Target, a bacterial 2'-deoxynucleoside 5'-phosphate N-hydrolase 1: MKTRWFVSHSSHSEDTTPIFFHALQKFDEENKRLEIVWPPHEPIELAARKIELEHCQLVIAEVSMASTGSGIDLGLAYAAKIPVIAFHQGTGVISPIVPSIATSIHVYLTEEHILKVLATLA

Starting design, a 70-residue minibinder: DRELMERVADEAAEVQQVARGDQEAQLELLQGAIRVPSLYRRHPDEPELYRAEAREFFELARRIRERAAQ

Predicted structure:
């Protein structure tokens, strides 16, 4: 039986926070009981996105850049009572909505730190 | 000073749990937890700058823990 994690991020997060994505990809490869759900970059219908998120046990959110899309993901998780684990790269600012919703918030410097946190969640 | 940055990150995560229900404190704490590694990345050869910011962060974290214990 696979555990499913929904990944929420801004559209530019792959370029600006690459170690977050690399850490998640590595963790997914190393954990056969986990399926990481990567929502598409392009907007999808909100109802379809909501359904996919509701089939996950956890939301992993990269919150270094605020965006409307990722903010909606946080709201959907909150309404569905799905825990949100937030990651921030340690530069810039953090949106006040994040501490209102997230179960925990992890400021990271290195891939190793991210992997350590992910290990505690699996 | 990677160890220091990890200590800041760990303390922020722990204190954020203690500060639930105090959104202003949580935000102030997280902003400090972001500022320390930001200084470390921009000024890695000036430890006085990021170490001073880390001390301010830990003092803030201490005050939040004390407030929550009351």
């Amino acid at each position: 039986m696979k555990t499913r994690w929904f990944v929420s991020h801004s559209s530019h997060s792959e370029d600006t926070t690459p170690i977050f994505f690399h850490a998640l990809q590595k963790f997914d490869e190393e954990n056969k009981r986990l399926e990481i759900v990567w929502p598409p970059h392009e907007p999808i219908e909100l109802a379809a996105r909501k359904i996919e998120l509701e089939h996950c046990q956890l939301v992993i959110a990269e919150v270094s850049m605020a965006s409307t899309g990722s903010g909606i993901d946080l709201g959907l998780a909150y309404a569905a009572k799905i825990p949100v684990i937030a990651f921030h790269q340690g530069t810039g600012v953090i949106s006040p909505i994040v501490p209102s919703i997230a179960t925990s918030i992890h400021v990271y410097l290195t891939e190793e730190h991210i992997l350590k946190v992910l290990a505690t969640l699996a | 000073d990677r160890e220091l940055m990890e200590r800041v990150a760990d303390e922020a995560a722990e204190v954020q749990q203690v500060a639930r229900g105090d959104q202003e404190a949580q935000l102030e704490l997280l902003q400090g937890a972001i500022r320390v590694p930001s200084l470390y990345r921009r000024h890695p050869d000036e430890p006085e700058l990021y170490r001073a910011e880390a001390r301010e962060f830990f003092e803030l974290a201490r005050r939040i823990r004390e407030r929550a214990a009351q």

The site comprised the target's H88 and the loop after it, a helical patch at P96 and P99, and the S104–V107 strand with its flanking residues. Binder helix 1 lay along the strand and reached H113, while helix 2 ran from the prolines to the loop around G90. Below, residues numbered 88 or higher belong to the target, and all others to the binder. All structures and binding effects were computed, so experiments might show something different.

The first mutant was Q26->R/P37->A, both in helix 2, where Q26 had rested against target P99 and P37 against G90. The pair was computed to be favorable and was kept. R26 hydrogen-bonded to the backbone of P99 and T103, and A37 still met G90. Arginine's long reach toward backbone carbonyls may have helped, though neither change was tested alone.

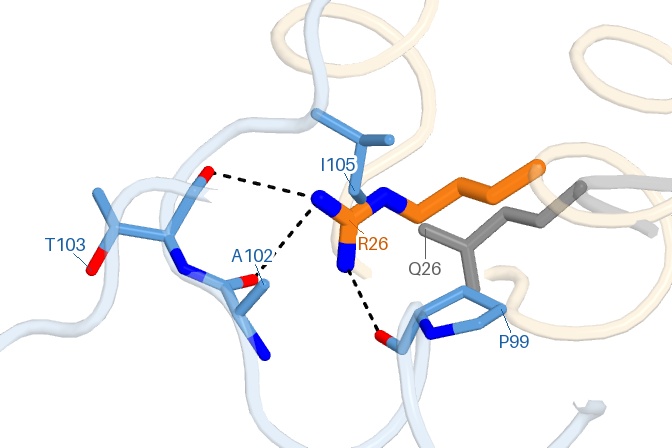
Q26->R beside target P99, A102, T103 and I105, with the old side chain gray, the new one orange and target residues blue. Here and below, any dashes link polar atoms that lie close in one sampled model; a bond that most other predictions lack is treated as absent in the text.

R2->M/A37->D changed a helix 1 residue with no steady contact and the alanine against G90. Computed binding went down sharply from the best design so far, and both were discarded. M2 reached L109 and T110, D37 stayed on G90, and R26 lost its bond to T103. A carboxylate may have been poorly suited to the loop's backbone carbonyls.

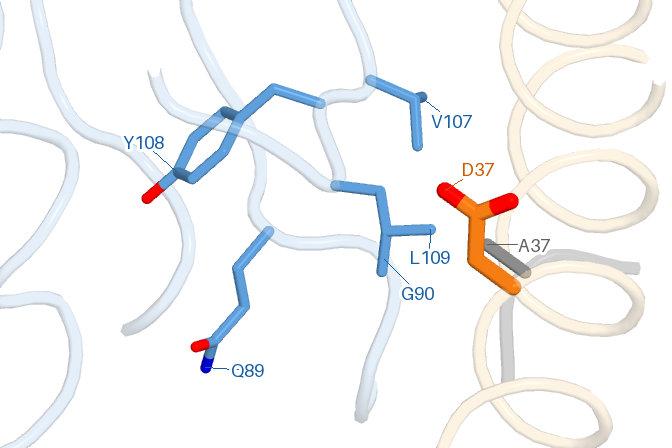
A37->D near target Q89, G90 and V107–L109.

In D10->E/R41->Q, the helix 1 aspartate had only grazed H113, while the helix 2 arginine had bonded to the Q89 and Y108 backbone and touched L109. The predicted effect was positive, and both changes were carried forward. E10 had no steady partner, and Q41 kept the Q89 bond and L109 contact but lost Y108. The contacts did not explain the gain.

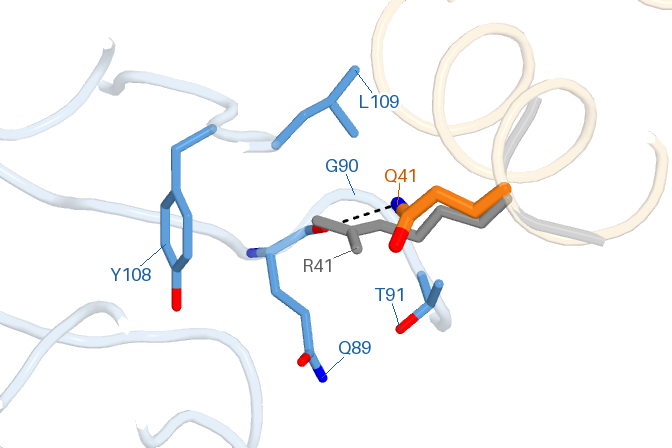
R41->Q near target Q89, Y108 and L109.

L30->F/R42->K replaced a helix 2 leucine lying against P99 and I105 and an arginine that brushed T91. Computed binding was essentially unchanged, and the mutant was not adopted. F30 touched I94, I105 and V107, while K42 made no lasting contact. This hydrophobic patch apparently had room for a larger nonpolar group.

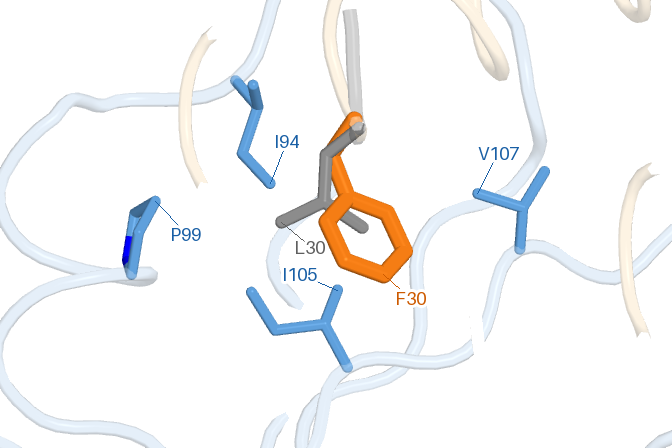
L30->F among target I94, P99, I105 and V107.

L27->I/Q41->R altered the leucine on P96 and P99 and the glutamine that met Q89 and L109. The mutant underperformed in silico and was dropped. I27 kept both prolines and R41 regained the Y108 bond. Binder Q23 picked up P99 and S100, but R26 lost T103, so branching at position 27 may have shifted its neighbors.

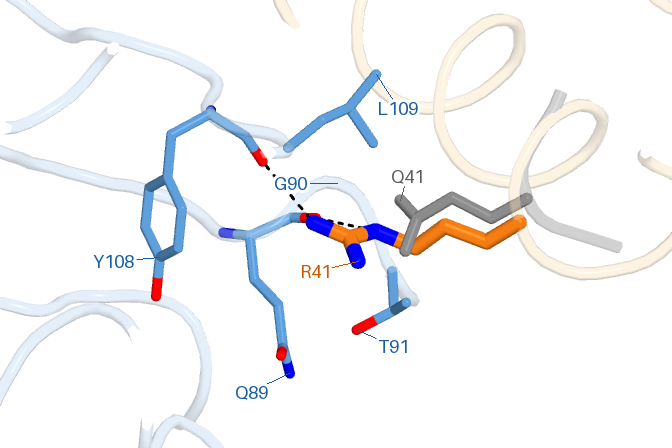
Q41->R beside target Q89, Y108 and L109.

Next came Q16->L/L30->Q. In helix 1, Q16 had lain along S104 and I105 and bonded to the I105 backbone, while L30 had touched P99 and I105. The pair was predicted to destabilize the complex greatly and was rejected. The binder could no longer be placed reliably. Removing a backbone hydrogen bond and making a hydrophobic contact polar were both plausible causes.

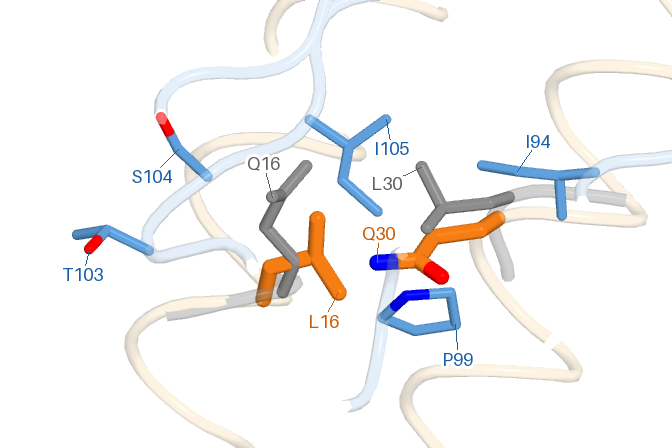
Q16->L/L30->Q around target I94, P99, S104 and I105.

A33->T/A37->K enlarged two helix 2 alanines, the first just reaching V107 and the second against G90. The predicted effect was strongly negative, and neither was kept. T33 met V107, and K37 spread over Q89, G90 and V107–L109, bonding to the Q89 and Y108 backbone. Q41 lost its own Q89 bond, suggesting that lysine competed with it, perhaps at the added cost of burying a charge.

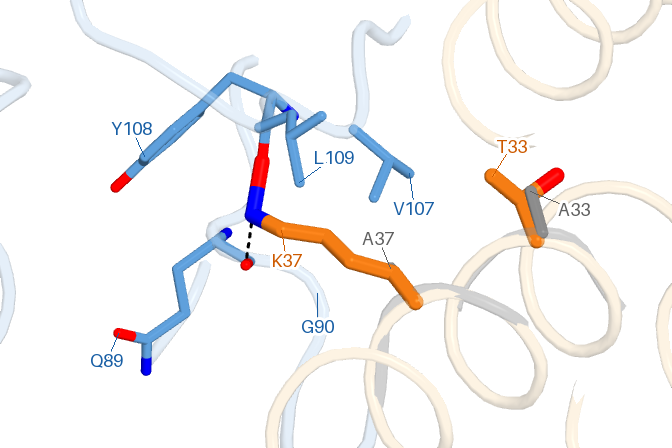
A33->T/A37->K near target Q89, G90 and V107–L109.

R26->V/L27->E replaced the arginine bonded to P99 and T103 and the leucine on the two prolines. Computed binding went down, so the best design so far stood. V26 scarcely reached P99, whereas E27 still lay against P96 and P99. Valine's side chain cannot form hydrogen bonds, and glutamate probably suited the nonpolar rings less well than leucine.

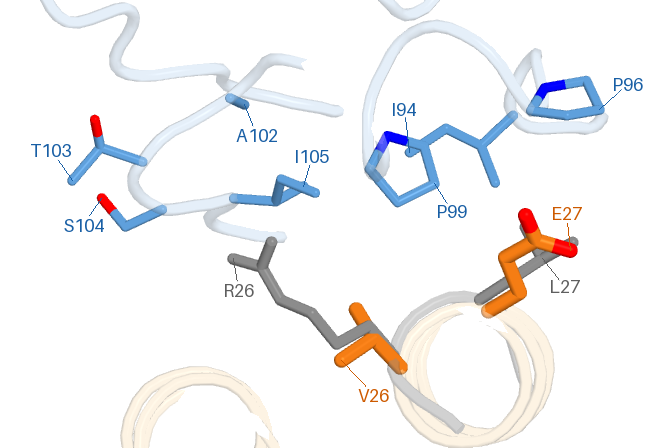
R26->V/L27->E beside target P96, P99, A102 and T103.

R2->H/L30->E involved an arginine without a steady partner and the leucine on P99 and I105. It was computed to be highly unfavorable and was set aside. No dependable binding arrangement emerged, most likely because a charge now faced a hydrophobic surface.

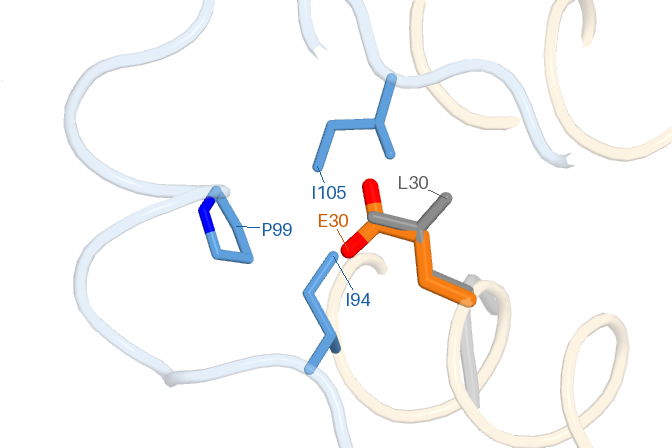
L30->E near target I94, P99 and I105.

E6->T/L30->E combined the same replacement of that leucine with a change at helix 1 residue E6, which then had no stable contact. This mutant underperformed badly in silico and was also discarded. The binder's placement was again uncertain, and the shared glutamate was the likeliest cause in both mutants.

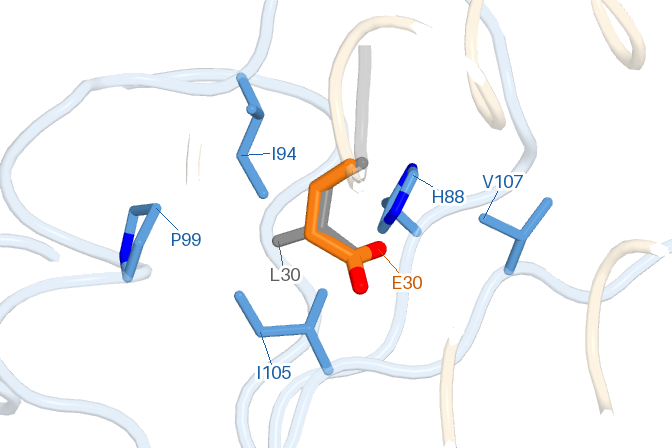
L30->E among target H88, I94, P99, I105 and V107.

In I34->Q/S38->E, the helix 2 isoleucine had nestled among H88, G90, T91 and I94, and the serine had shared a backbone-to-backbone hydrogen bond with G90. Computed binding fell steeply, and the pair was rejected. With no trustworthy structure, the cause could only be inferred: lost nonpolar packing, a new charge beside the loop, or both.

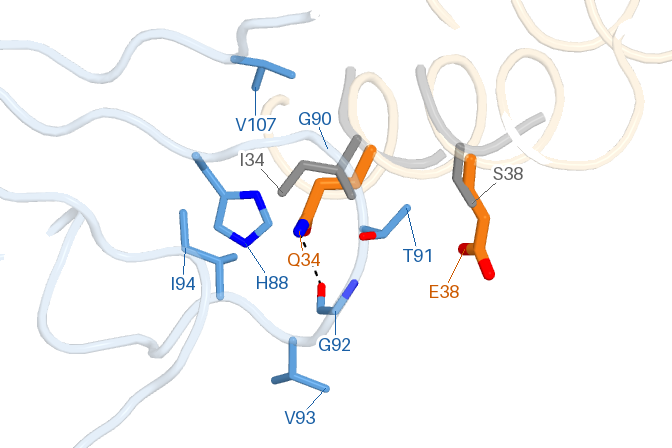
I34->Q/S38->E beside target H88, G90, T91 and I94.

Q17->N/L30->Y changed the helix 1 glutamine bonded to the T103 backbone and the leucine against P99 and I105. The predicted effect was large and negative, and neither change survived. The complex could not be modelled with confidence. Asparagine may have been too short to reach T103, and since phenylalanine had been tolerated at position 30, tyrosine's hydroxyl was another suspect.

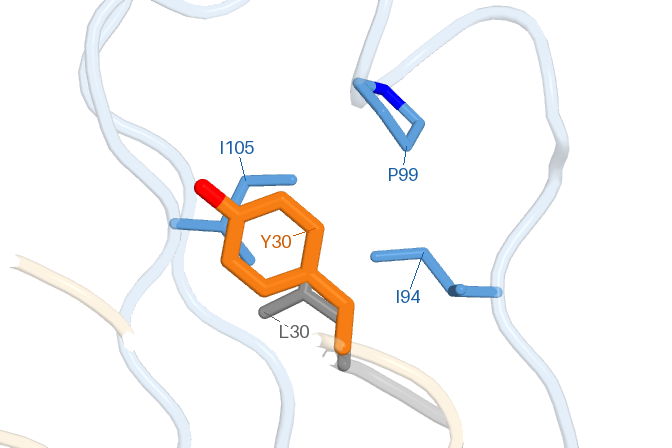
L30->Y near target I94, P99 and I105.

R26->Y/L30->F put rings in place of the arginine bonded to P99 and T103 and the leucine touching P99 and I105. It was predicted to destabilize the complex severely and was dropped. No reliable placement was found. Given the earlier neutral result with F30, losing arginine's bonds or crowding two rings a turn apart seemed likelier causes than phenylalanine alone.

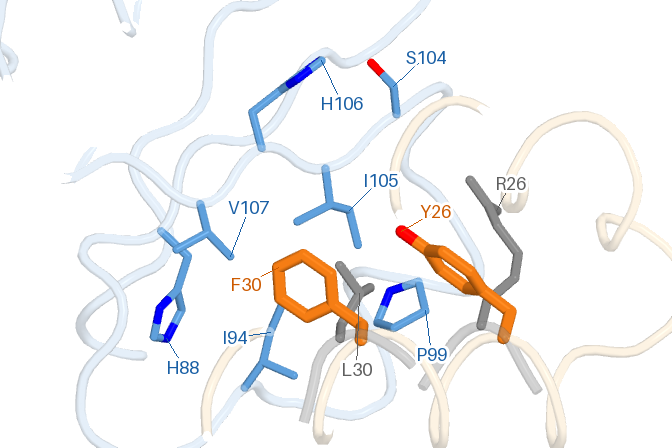
R26->Y/L30->F around target I94, P99, I105 and V107.

A13->R/L27->V altered a helix 1 alanine that skimmed H106 and the leucine on P96 and P99. The mutant was computed to be very unfavorable and was not kept. R13 lay against H106, while V27 held P99 but lost P96. Valine was perhaps too short to span both prolines, though arginine's bulk beside the strand could also have contributed.

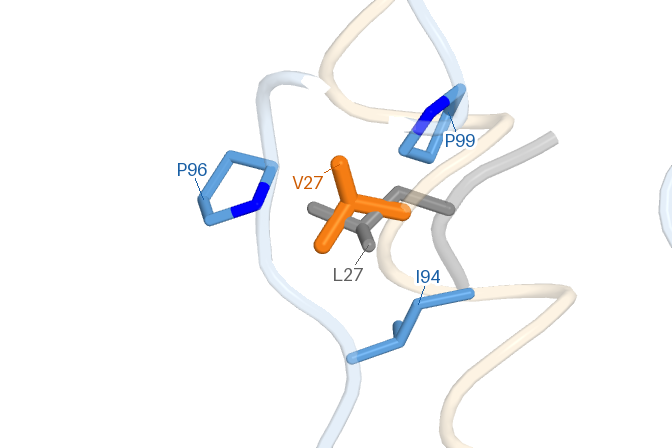
L27->V beside target I94, P96 and P99.

A9->I/A37->S replaced a helix 1 alanine that grazed V107 and the alanine against G90. It outperformed the best design so far in silico, and both changes were kept. I9 contacted V107, L109 and H113, and S37 added a hydrogen bond to the G90 backbone. Elsewhere, E6 bonded to H113, and S38 and Q41 met T91. Isoleucine probably filled spare space, while serine may have supplied a bond without much bulk or any charge, but their contributions were not separated.

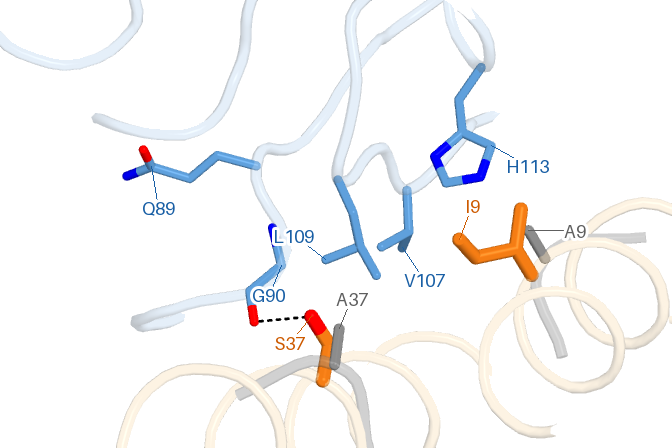
A9->I/A37->S near target G90, V107, L109 and H113.

In S38->R/Q41->A, the serine had bonded to G90 and touched T91, and the glutamine had bonded to Q89 and touched T91 and L109. Computed binding went down by a wide margin, and the pair was discarded. R38 kept the G90 backbone bond and added one to G92, but left T91. A41 had no steady contact, and I9 lost H113. The new bond apparently could not offset these losses.

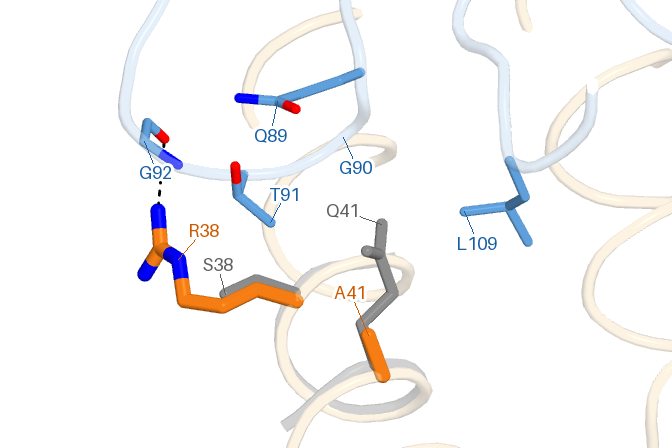
S38->R/Q41->A beside target Q89–G92 and L109.

I9->P/Q41->R replaced the isoleucine on V107, L109 and H113 and the glutamine at Q89, T91 and L109. The predicted effect was strongly negative, and neither was retained. P9 lost L109, and R41 gained the Y108 bond but lost T91. E6 also parted from H113, and Q16 from S104, consistent with proline distorting helix 1.

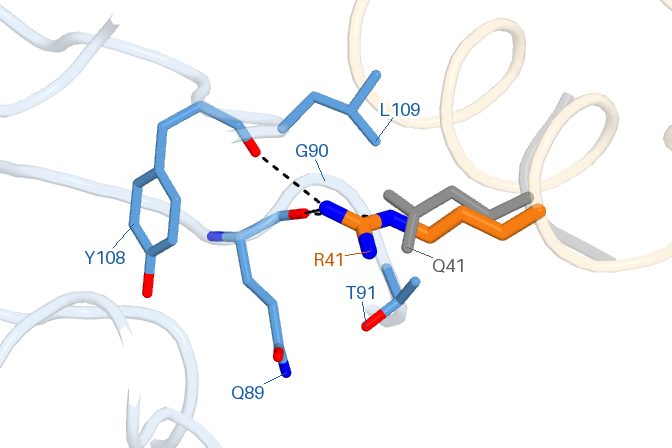
Q41->R near target Q89, T91, Y108 and L109.

The best design overall carried A9->I/D10->E/Q26->R/P37->S/R41->Q. Its modelled interface was confident, and it far outperformed the starting design in silico.

Final sequence: DRELMERVIEEAAEVQQVARGDQEARLELLQGAIRVSSLYQRHPDEPELYRAEAREFFELARRIRERAAQ

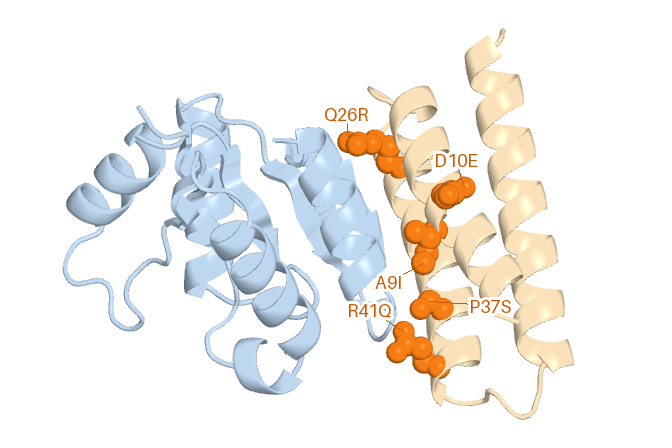
The final complex, with the target pale blue, the binder pale orange and side chains that differ from the start as orange spheres.

The predictions favored nonpolar packing surrounded by hydrogen bonds to the target's backbone, although paired changes left each position's share uncertain. The packing came from binder I9 on V107, L109 and H113, L27 across P96 and P99, L30 on I105, and I34 against H88 and its loop, with M5 and Y40 also covering L109. For backbone bonds, the preferred side chains were glutamine at 16, 17 and 41, arginine at 26, and a small, neutral serine at 37, beside the main-chain bond from S38 to G90.

The predictions disfavored mutants with polar or charged groups at 30 or 34, charges at 37 or 38, arginine at 13 or proline at 9, as well as every tested replacement of R26, L27 or Q41. Phenylalanine at 30 was tolerated only in the mutant that kept R26. Added contacts alone were a poor guide, since K37 and R41 both made extra backbone bonds in mutants whose computed binding went down.